# Designing a minibinder for a DUF371 protein

The target is a DUF371 domain-containing protein from Natronolimnobius.

Target sequence: MHEVIHARGHEHVSAEHASTFEVTTDDYLTPAGDCILAIDADRAPTDFDPDFVDACQDETATITVELEANGYTDSVTGRGDPELEFTNERSAVGRTSEYVDDRTIMLEAEFAAEGFDRDLVAALADGADVTVTITVE

Starting binder: GIIEAIRRVERRPSNRKFLKDLLEALEDGEIRGSPESTKEQIRAFGKRERRKGSANLPDRLAVVRALLRAESEEEVKEARRILREYLAR

This is the structural model for those sequences.
């Protein structure tokens, strides 16, 4: 099962955050947002299919987030959790920790923003269109 | 105040995860760089903690209330610093 978000990068994308990464519907990004990989997302967690959400709400579920921009692709894997809410209207956040809020879509991610491929990050910093694919197994 | 409320909670090892989660909520609020964003995150965090129903809930909610009543960004910054020091131990 999967969900797709279409978004874009921004000149302030740095992808230096050690514990989170984020895709947001916001149309702006400042240098403070070092977890934010993509802006102008066309969807937020509240827009996801209920069957996809149900599958993610399981601690044994494997969740993978893949970004593709300008021919570069990278992905990160983490787990689901019964406490994931999928109610936020603004942002999707992957975390290396076990903290859950209404933006959180994956826990215990293998890496956060800082772990993404630097060629991909450079494409995002150039403002490239990005396709975000979230898969649950 | 905030500091005293945090120190009461950190005396019990069972509160370590609560304090770790609290720091994450405070840092999430910082990403947008506004005091209102920080208070929104703290409010949502407190609501989630209330739903969990821990025996430690009164002391945990005292921390949340103290952070919501903070009158300056400096008080919240000091709270983050203390949490980071505690969690590094």
């Amino acid at each position: 099962m999967h969900e797709v978000i279409h978004a874009r990068g921004h000149e302030h994308v740095s992808a230096e955050h050690a514990s989170t990464f984020e895709v947001t519907t916001d149309d702006y990004l400042t240098p403070a947002g070092d977890c934010i990989l993509a802006i102008d997302a066309d969807r937020a967690p509240t827009d996801f299919d209920p069957d996809f959400v149900d599958a993610c709400q399981d601690e044994t579920a494997t969740i993978t987030v893949e970004l593709e921009a300008n021919g570069y692709t990278d992905s990160v894997t983490g787990r689901g959790d019964p406490e994931l809410e999928f109610t936020n209207e603004r942002s999707a956040v992957g975390r290396t920790s076990e903290y859950v809020d209404d933006r959180t879509i994956m826990l215990e991610a293998e890496f956060a923003a800082e772990g993404f491929d630097r060629d991909l990050v450079a494409a995002l910093a150039d403002g490239a269109d990005v396709t975000v694919t979230i898969t649950v197994e | 105040g905030i500091i005293e409320a945090i120190r009461r909670v950190e005396r019990r090892p069972s509160n370590r995860k609560f304090l770790k989660d609290l720091l994450e909520a405070l840092e999430d609020g910082e990403i947008r760089g506004s005091p209102e964003s920080t208070k929104e995150q703290i409010r949502a965090f407190g609501k989630r903690e209330r739903r969990k129903g821990s025996a430690n809930l009164p002391d945990r909610l005292a921390v949340v209330r103290a952070l919501l009543r903070a009158e300056s960004e400096e008080e919240v910054k000091e709270a983050r610093r203390i949490l980071r020091e505690y969690l590094a131990r």

Every structure and binding outcome described here is computed rather than measured.

## The target's acidic patch and Tyr99

The starting binder is our first template. Its Arg32, in helix 2, forms salt bridges with target Glu22 and Asp26 and hydrogen bonds with target Thr24 and Ser91. Its Gln41, in helix 3, grazes target Asp101 and Arg103. Might R32D with Q41Y make a weaker binder?

Prediction: Yes, far weaker, with no reliable binding pose. Aspartate would plausibly be repelled by the two target acids, though either substitution could be responsible.

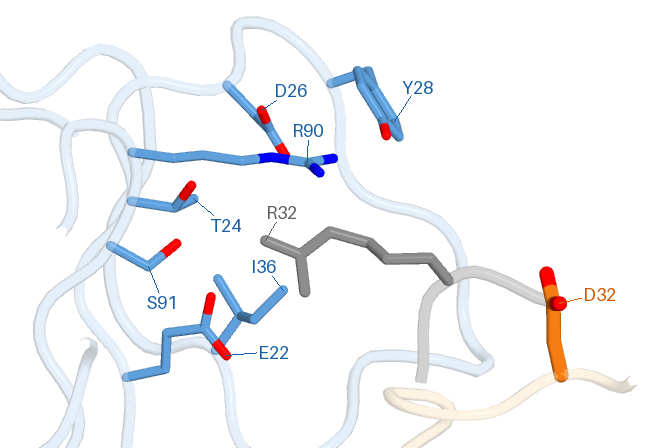
R32D overlaid on the template pose near target Glu22 and Asp26, with the old side chain gray, the new one orange and target residues blue. Each close-up shows one of several predicted models, with close polar atoms joined by dashes; the text follows the consensus of the predictions, so the two can differ.

How should R32I alone, which puts a hydrophobic side chain among those same polar partners, rank against the template?

Prediction: Far below it, again without a dependable pose. Isoleucine's side chain forms neither salt bridges nor hydrogen bonds, probably leaving this patch unsatisfied.

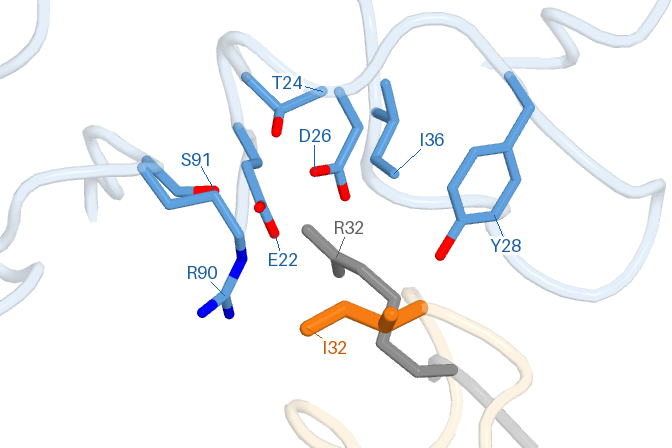
R32I near target Glu22, Thr24, Asp26 and Ser91.

Binder Arg48, in helix 3, hydrogen-bonds to target Tyr99 and the Val100 backbone and rests against Asp101. Does R48E lose affinity?

Prediction: Yes, a great deal, and the model finds no convincing complex. Glutamate cannot donate hydrogen bonds as arginine does, and it may repel target Asp101.

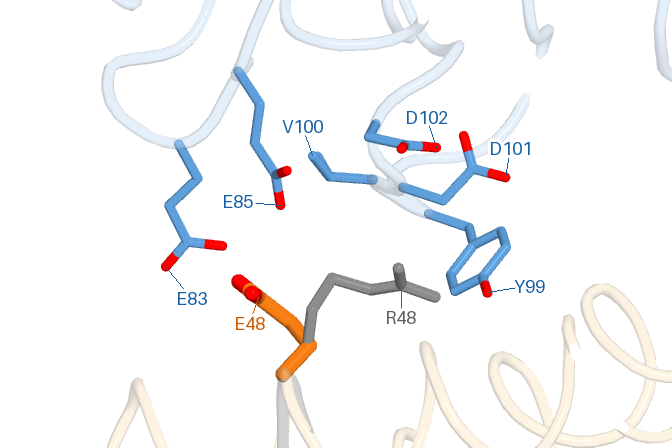
R48E overlaid on the template pose near target Tyr99, Val100 and Asp101.

## The target's loop around Gly33

Neither Glu30 in binder helix 2 nor Lys52 in helix 3 makes a steady target contact. Would E30R with K52R weaken binding?

Prediction: No, binding is far stronger, and this design becomes the template. Arg30 forms a salt bridge with target Asp34 and a hydrogen bond to the target's Ala32 backbone, while Arg52 has no steady partner. Binder Glu27 and Ile31 now reach target His17, although binder Arg48 loses its backbone bond. The contacts point to Arg30, but the two substitutions arrive together.

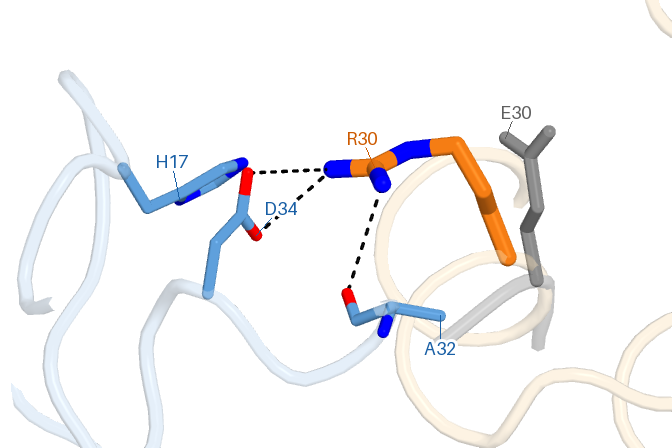
E30R near target His17, Ala32 and Asp34.

Binder Ile31, in helix 2, packs against target His17, Gly33, Cys35 and Ile36 and shares a backbone hydrogen bond with Gly33. Where does I31A rank?

Prediction: Far below the template. Ala31 holds no steady contact, and binder Glu27 and Arg30 lose their hydrogen bonds, though Arg48 regains its backbone bond. In this template, isoleucine seems to steady the neighboring contacts.

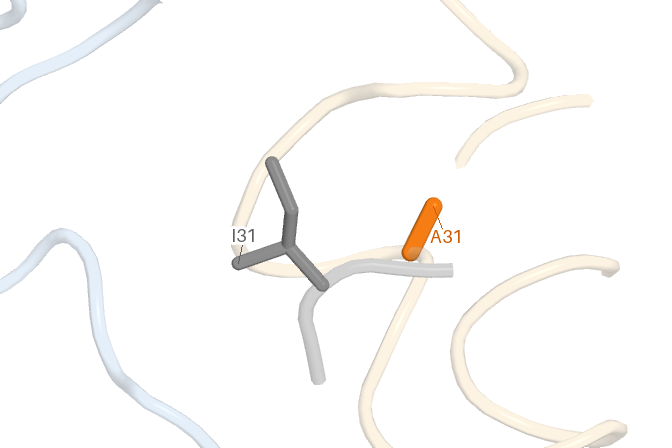
I31A with the old binder overlaid on the new pose and no target residue close enough to draw.

## The charged face of helix 2

In helix 2, binder Asp21 lies against target Tyr99, and binder Asp28 forms salt bridges with target Arg95 and Arg103. Does D21E with D28M cost affinity?

Prediction: Yes, heavily, and no credible pose emerges. Methionine cannot pair with the two arginines, a likely cause, but the longer Glu21 may also contribute.

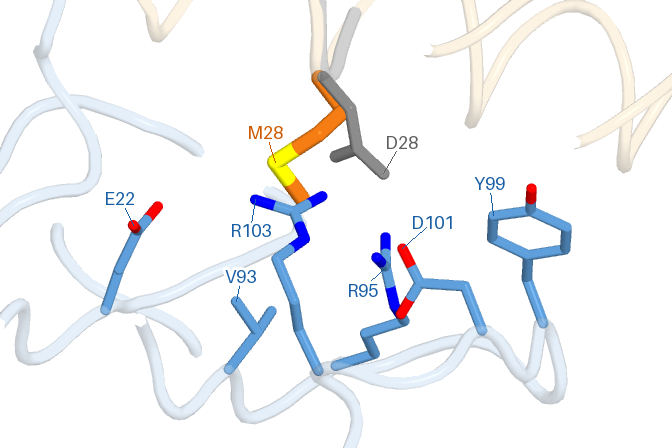
D28M overlaid on the template pose near target Arg95, Asp101 and Arg103.

Binder Arg30 holds target Asp34 and the Ala32 backbone. Might R30G make a weaker binder?

Prediction: Yes, much weaker. Gly30 only brushes target Ala32, and binder Glu27 and Ile31 let go of target His17. This suggests that arginine anchors the loop, although glycine may also loosen the helix.

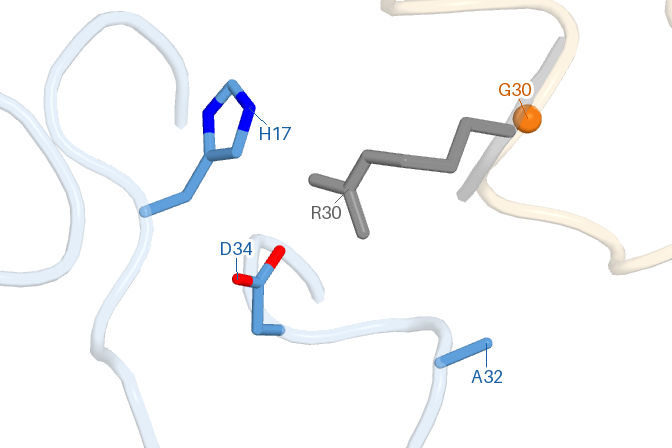
R30G near target His17, Ala32 and Asp34.

Binder Arg32 still engages target Glu22, Asp26 and Ser91. How should R32Q rank against the template?

Prediction: Below it. Gln32 merely grazes target Arg103, and the salt bridges are gone, though binder Arg48 recovers its backbone bond. A fairly long polar side chain apparently preserves a pose without replacing the charge.

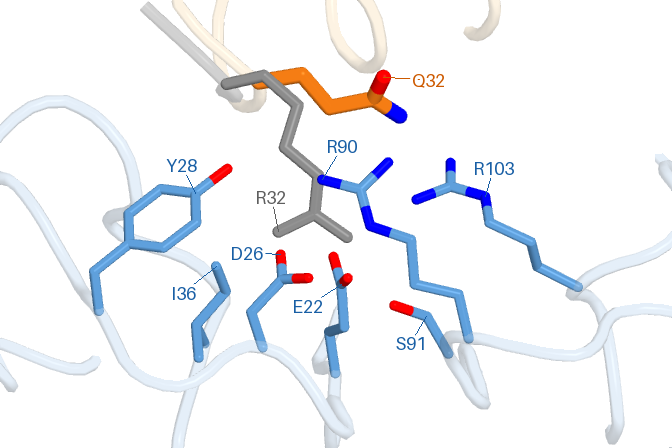
R32Q near target Glu22, Asp26 and Arg103.

Does R32N, which offers those same partners a shorter amide, lose affinity relative to the template?

Prediction: Yes, by a wide margin, with no trustworthy pose. Asparagine is one carbon shorter than glutamine, so reach probably matters here alongside charge.

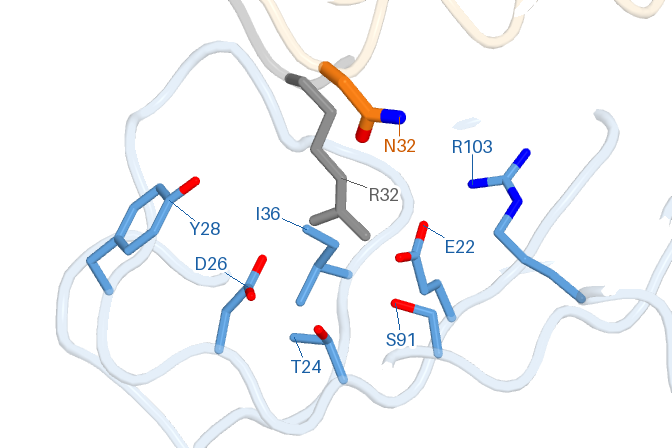
R32N near target Glu22, Thr24 and Asp26.

Binder Asp28 pairs with target Arg95 and Arg103 but also sits close to the like-charged Asp101. Would D28K weaken binding?

Prediction: Yes, greatly, and no pose is well supported. Any attraction to target Asp101 is presumably outweighed by trading two salt bridges for repulsion.

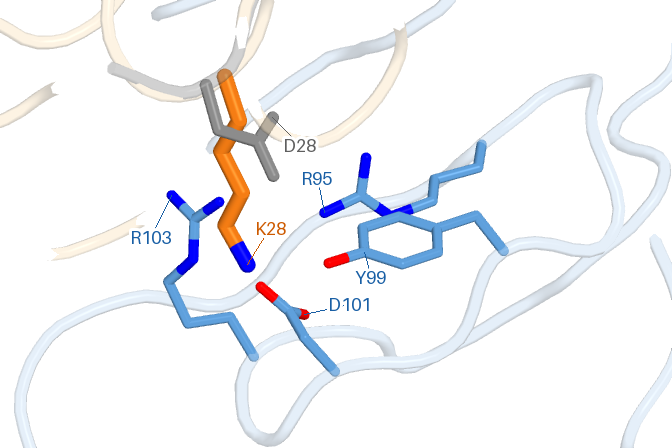
D28K overlaid on the template pose near target Arg95, Asp101 and Arg103.

Binder Glu24, in helix 2, forms a salt bridge with target Arg95 and a hydrogen bond with Ser97. Both it and binder Phe45, in helix 3, press against target Tyr99. Where does E24D with F45Y rank?

Prediction: Far below the template, without a reliable pose. Aspartate may fall short of its partners, or the added hydroxyl may disturb packing; this design cannot separate the two.

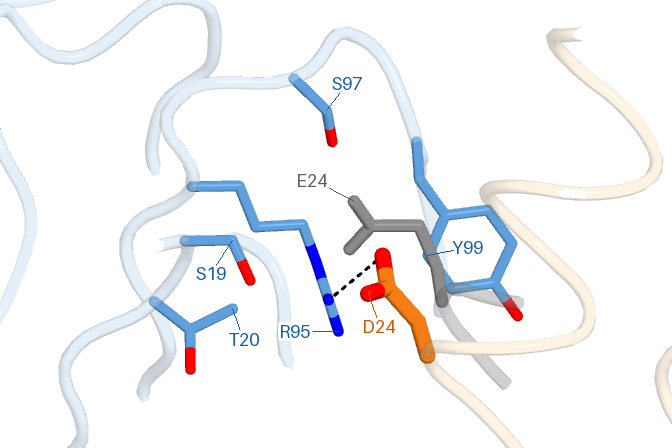
E24D near target Arg95, Ser97 and Tyr99.

## Where helix 2 meets helix 3

Binder Pro35, at the start of helix 3, has no steady target contact. Does P35L lose affinity?

Prediction: No, it gains affinity and becomes the template. Leu35 has no steady contact either, and binder Ile31 loses its packing on target His17, so the contacts do not explain the gain. Removing proline's rigid ring might let the helices settle differently.

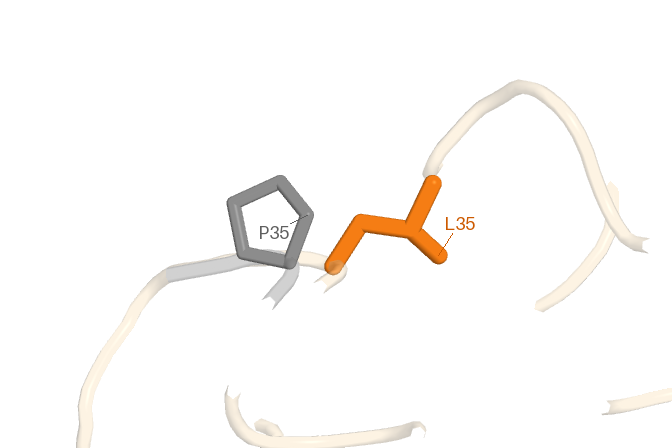
P35L, with no target residue close enough to draw.

Binder Asp21 touches target Tyr99, while binder Ile31 now packs against target Gly33, Cys35 and Ile36. Might D21N with I31G make a weaker binder?

Prediction: Yes, far weaker. Asn21 still touches target Tyr99, but Gly31 has no steady contact and the binder shifts. Binder Arg30 gains a salt bridge with target Glu22, while binder Glu24 loses its own with target Arg95. Glycine's flexibility is a plausible cause, though Asn21 cannot be cleared.

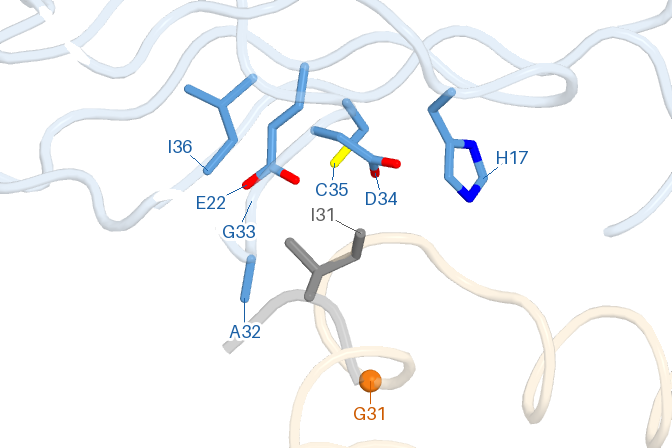
I31G near target Gly33, Cys35 and Ile36.

With Leu35 in the binder and Ile31 packing against those three target residues, how should I31A rank against the template?

Prediction: Above it, so this design is the new template. Ala31 makes a backbone hydrogen bond with target Gly33, and binder Arg32 gains packing on target Tyr28, although binder Arg52 loses a salt bridge with target Glu83. The same substitution fares badly with Pro35 in the binder, so Leu35 may allow a seating in which the smaller side chain fits. A substitution's value can depend on its neighbors.

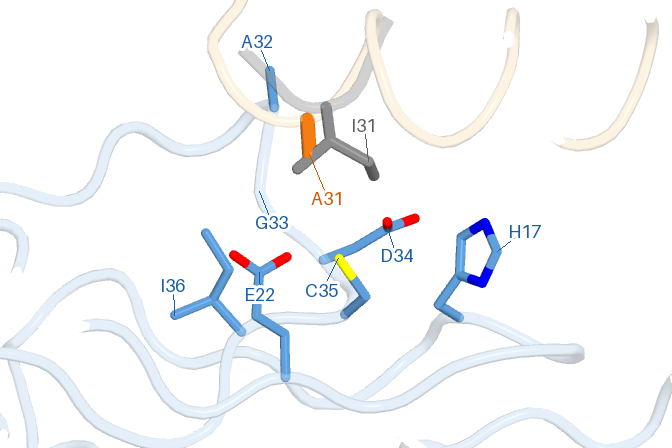
I31A near target Gly33, Cys35 and Ile36.

## The target's Arg95, Tyr99 and Glu22

Binder Glu24 still contacts target Arg95, Ser97 and Tyr99. Does E24M lose affinity?

Prediction: Yes, substantially. Met24 lies against target Ser97 and Tyr99 but makes neither the salt bridge nor the hydrogen bond. Similar bulk seems insufficient without the carboxylate.

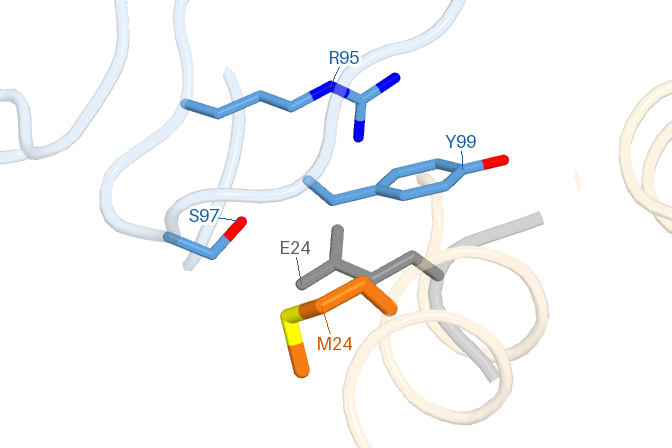
E24M near target Arg95, Ser97 and Tyr99.

Binder Phe45 rests its ring against target Tyr99. Would F45V weaken binding?

Prediction: Yes, severely, and no convincing pose remains. Valine is probably too small to reach the tyrosine, and its branching also suits a helix less well.

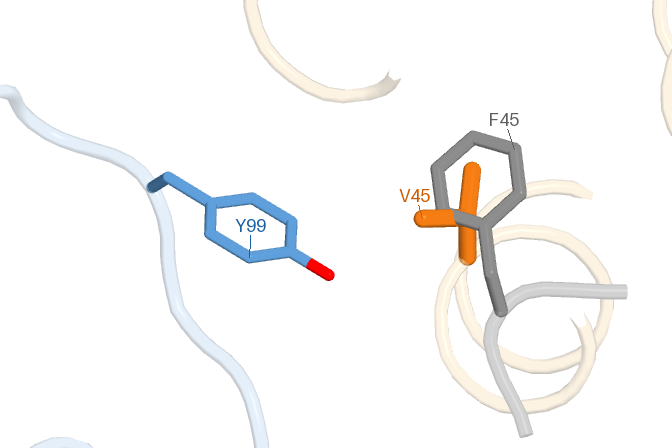
F45V near target Tyr99.

How should E24K, which reverses the binder charge facing target Arg95 and Ser97, rank against the template?

Prediction: Far below it, with no dependable pose. Lysine likely repels the arginine, which fits the poor result with methionine in suggesting that this site needs an acid.

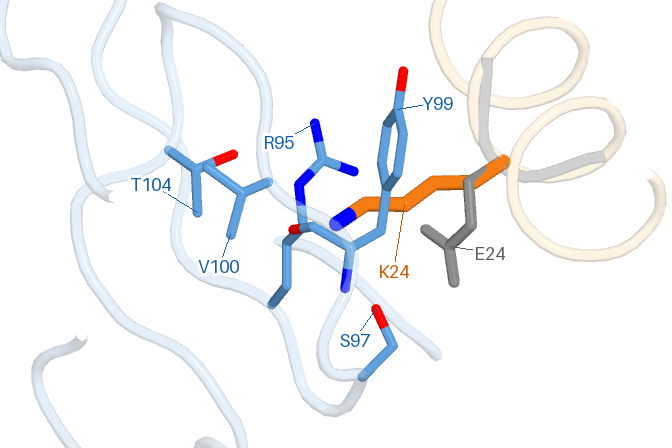
E24K overlaid on the template pose near target Arg95, Ser97 and Tyr99.

Binder Arg32 pairs with target Glu22 and Asp26, hydrogen-bonds to Thr24 and Ser91, and packs against Tyr28. Does R32K lose affinity?

Prediction: Yes, affinity falls. Lys32 keeps both salt bridges but loses the hydrogen bonds and the tyrosine packing. Arginine's broad, flat guanidinium group appears to contribute more than charge.

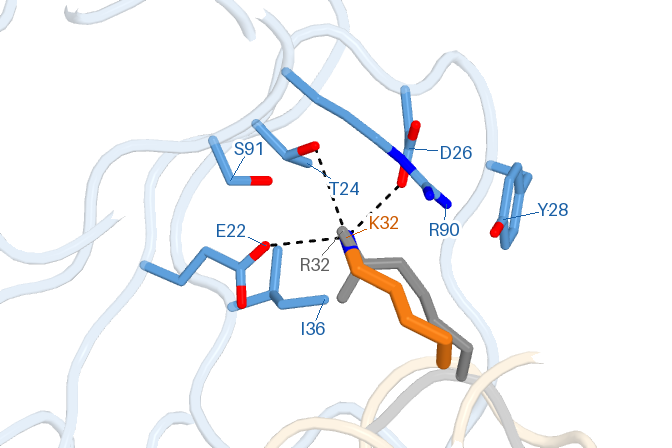
R32K near target Glu22, Thr24, Asp26, Tyr28 and Ser91.

## The interface as a whole

The best design carries E30R, I31A, P35L and K52R, and it is predicted to bind far better than the starting binder.

Final binder: GIIEAIRRVERRPSNRKFLKDLLEALEDGRARGSLESTKEQIRAFGKRERRRGSANLPDRLAVVRALLRAESEEEVKEARRILREYLAR

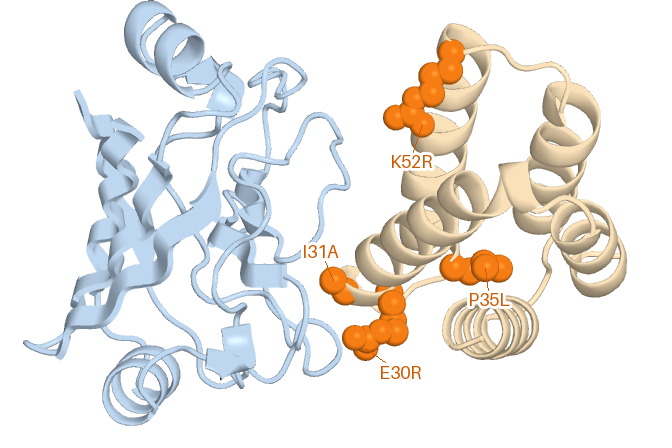
The final complex, with the target pale blue, the binder pale orange and side chains that differ from the start as orange spheres.

The predictions favor a helix 2 whose charges complement the target's. Binder Glu24 and Asp28 supply acids for target Arg95, with Asp28 also meeting Arg103. Binder Arg30 serves the target's Asp34 loop, and binder Arg32 serves the patch around Glu22 and Asp26, where every replacement tried does worse.

On helix 3, the predictions favor Phe45 and Arg48 against target Tyr99. They also prefer leucine to proline at binder position 35, and alanine at 31 only with that leucine present. The separate value of binder Asp21 and Arg52 remains unresolved.

The changes to avoid, on these predictions, are reversing the charge at binder positions 24, 28 or 48, removing it at 24, 30 or 32, and shrinking Phe45 to valine.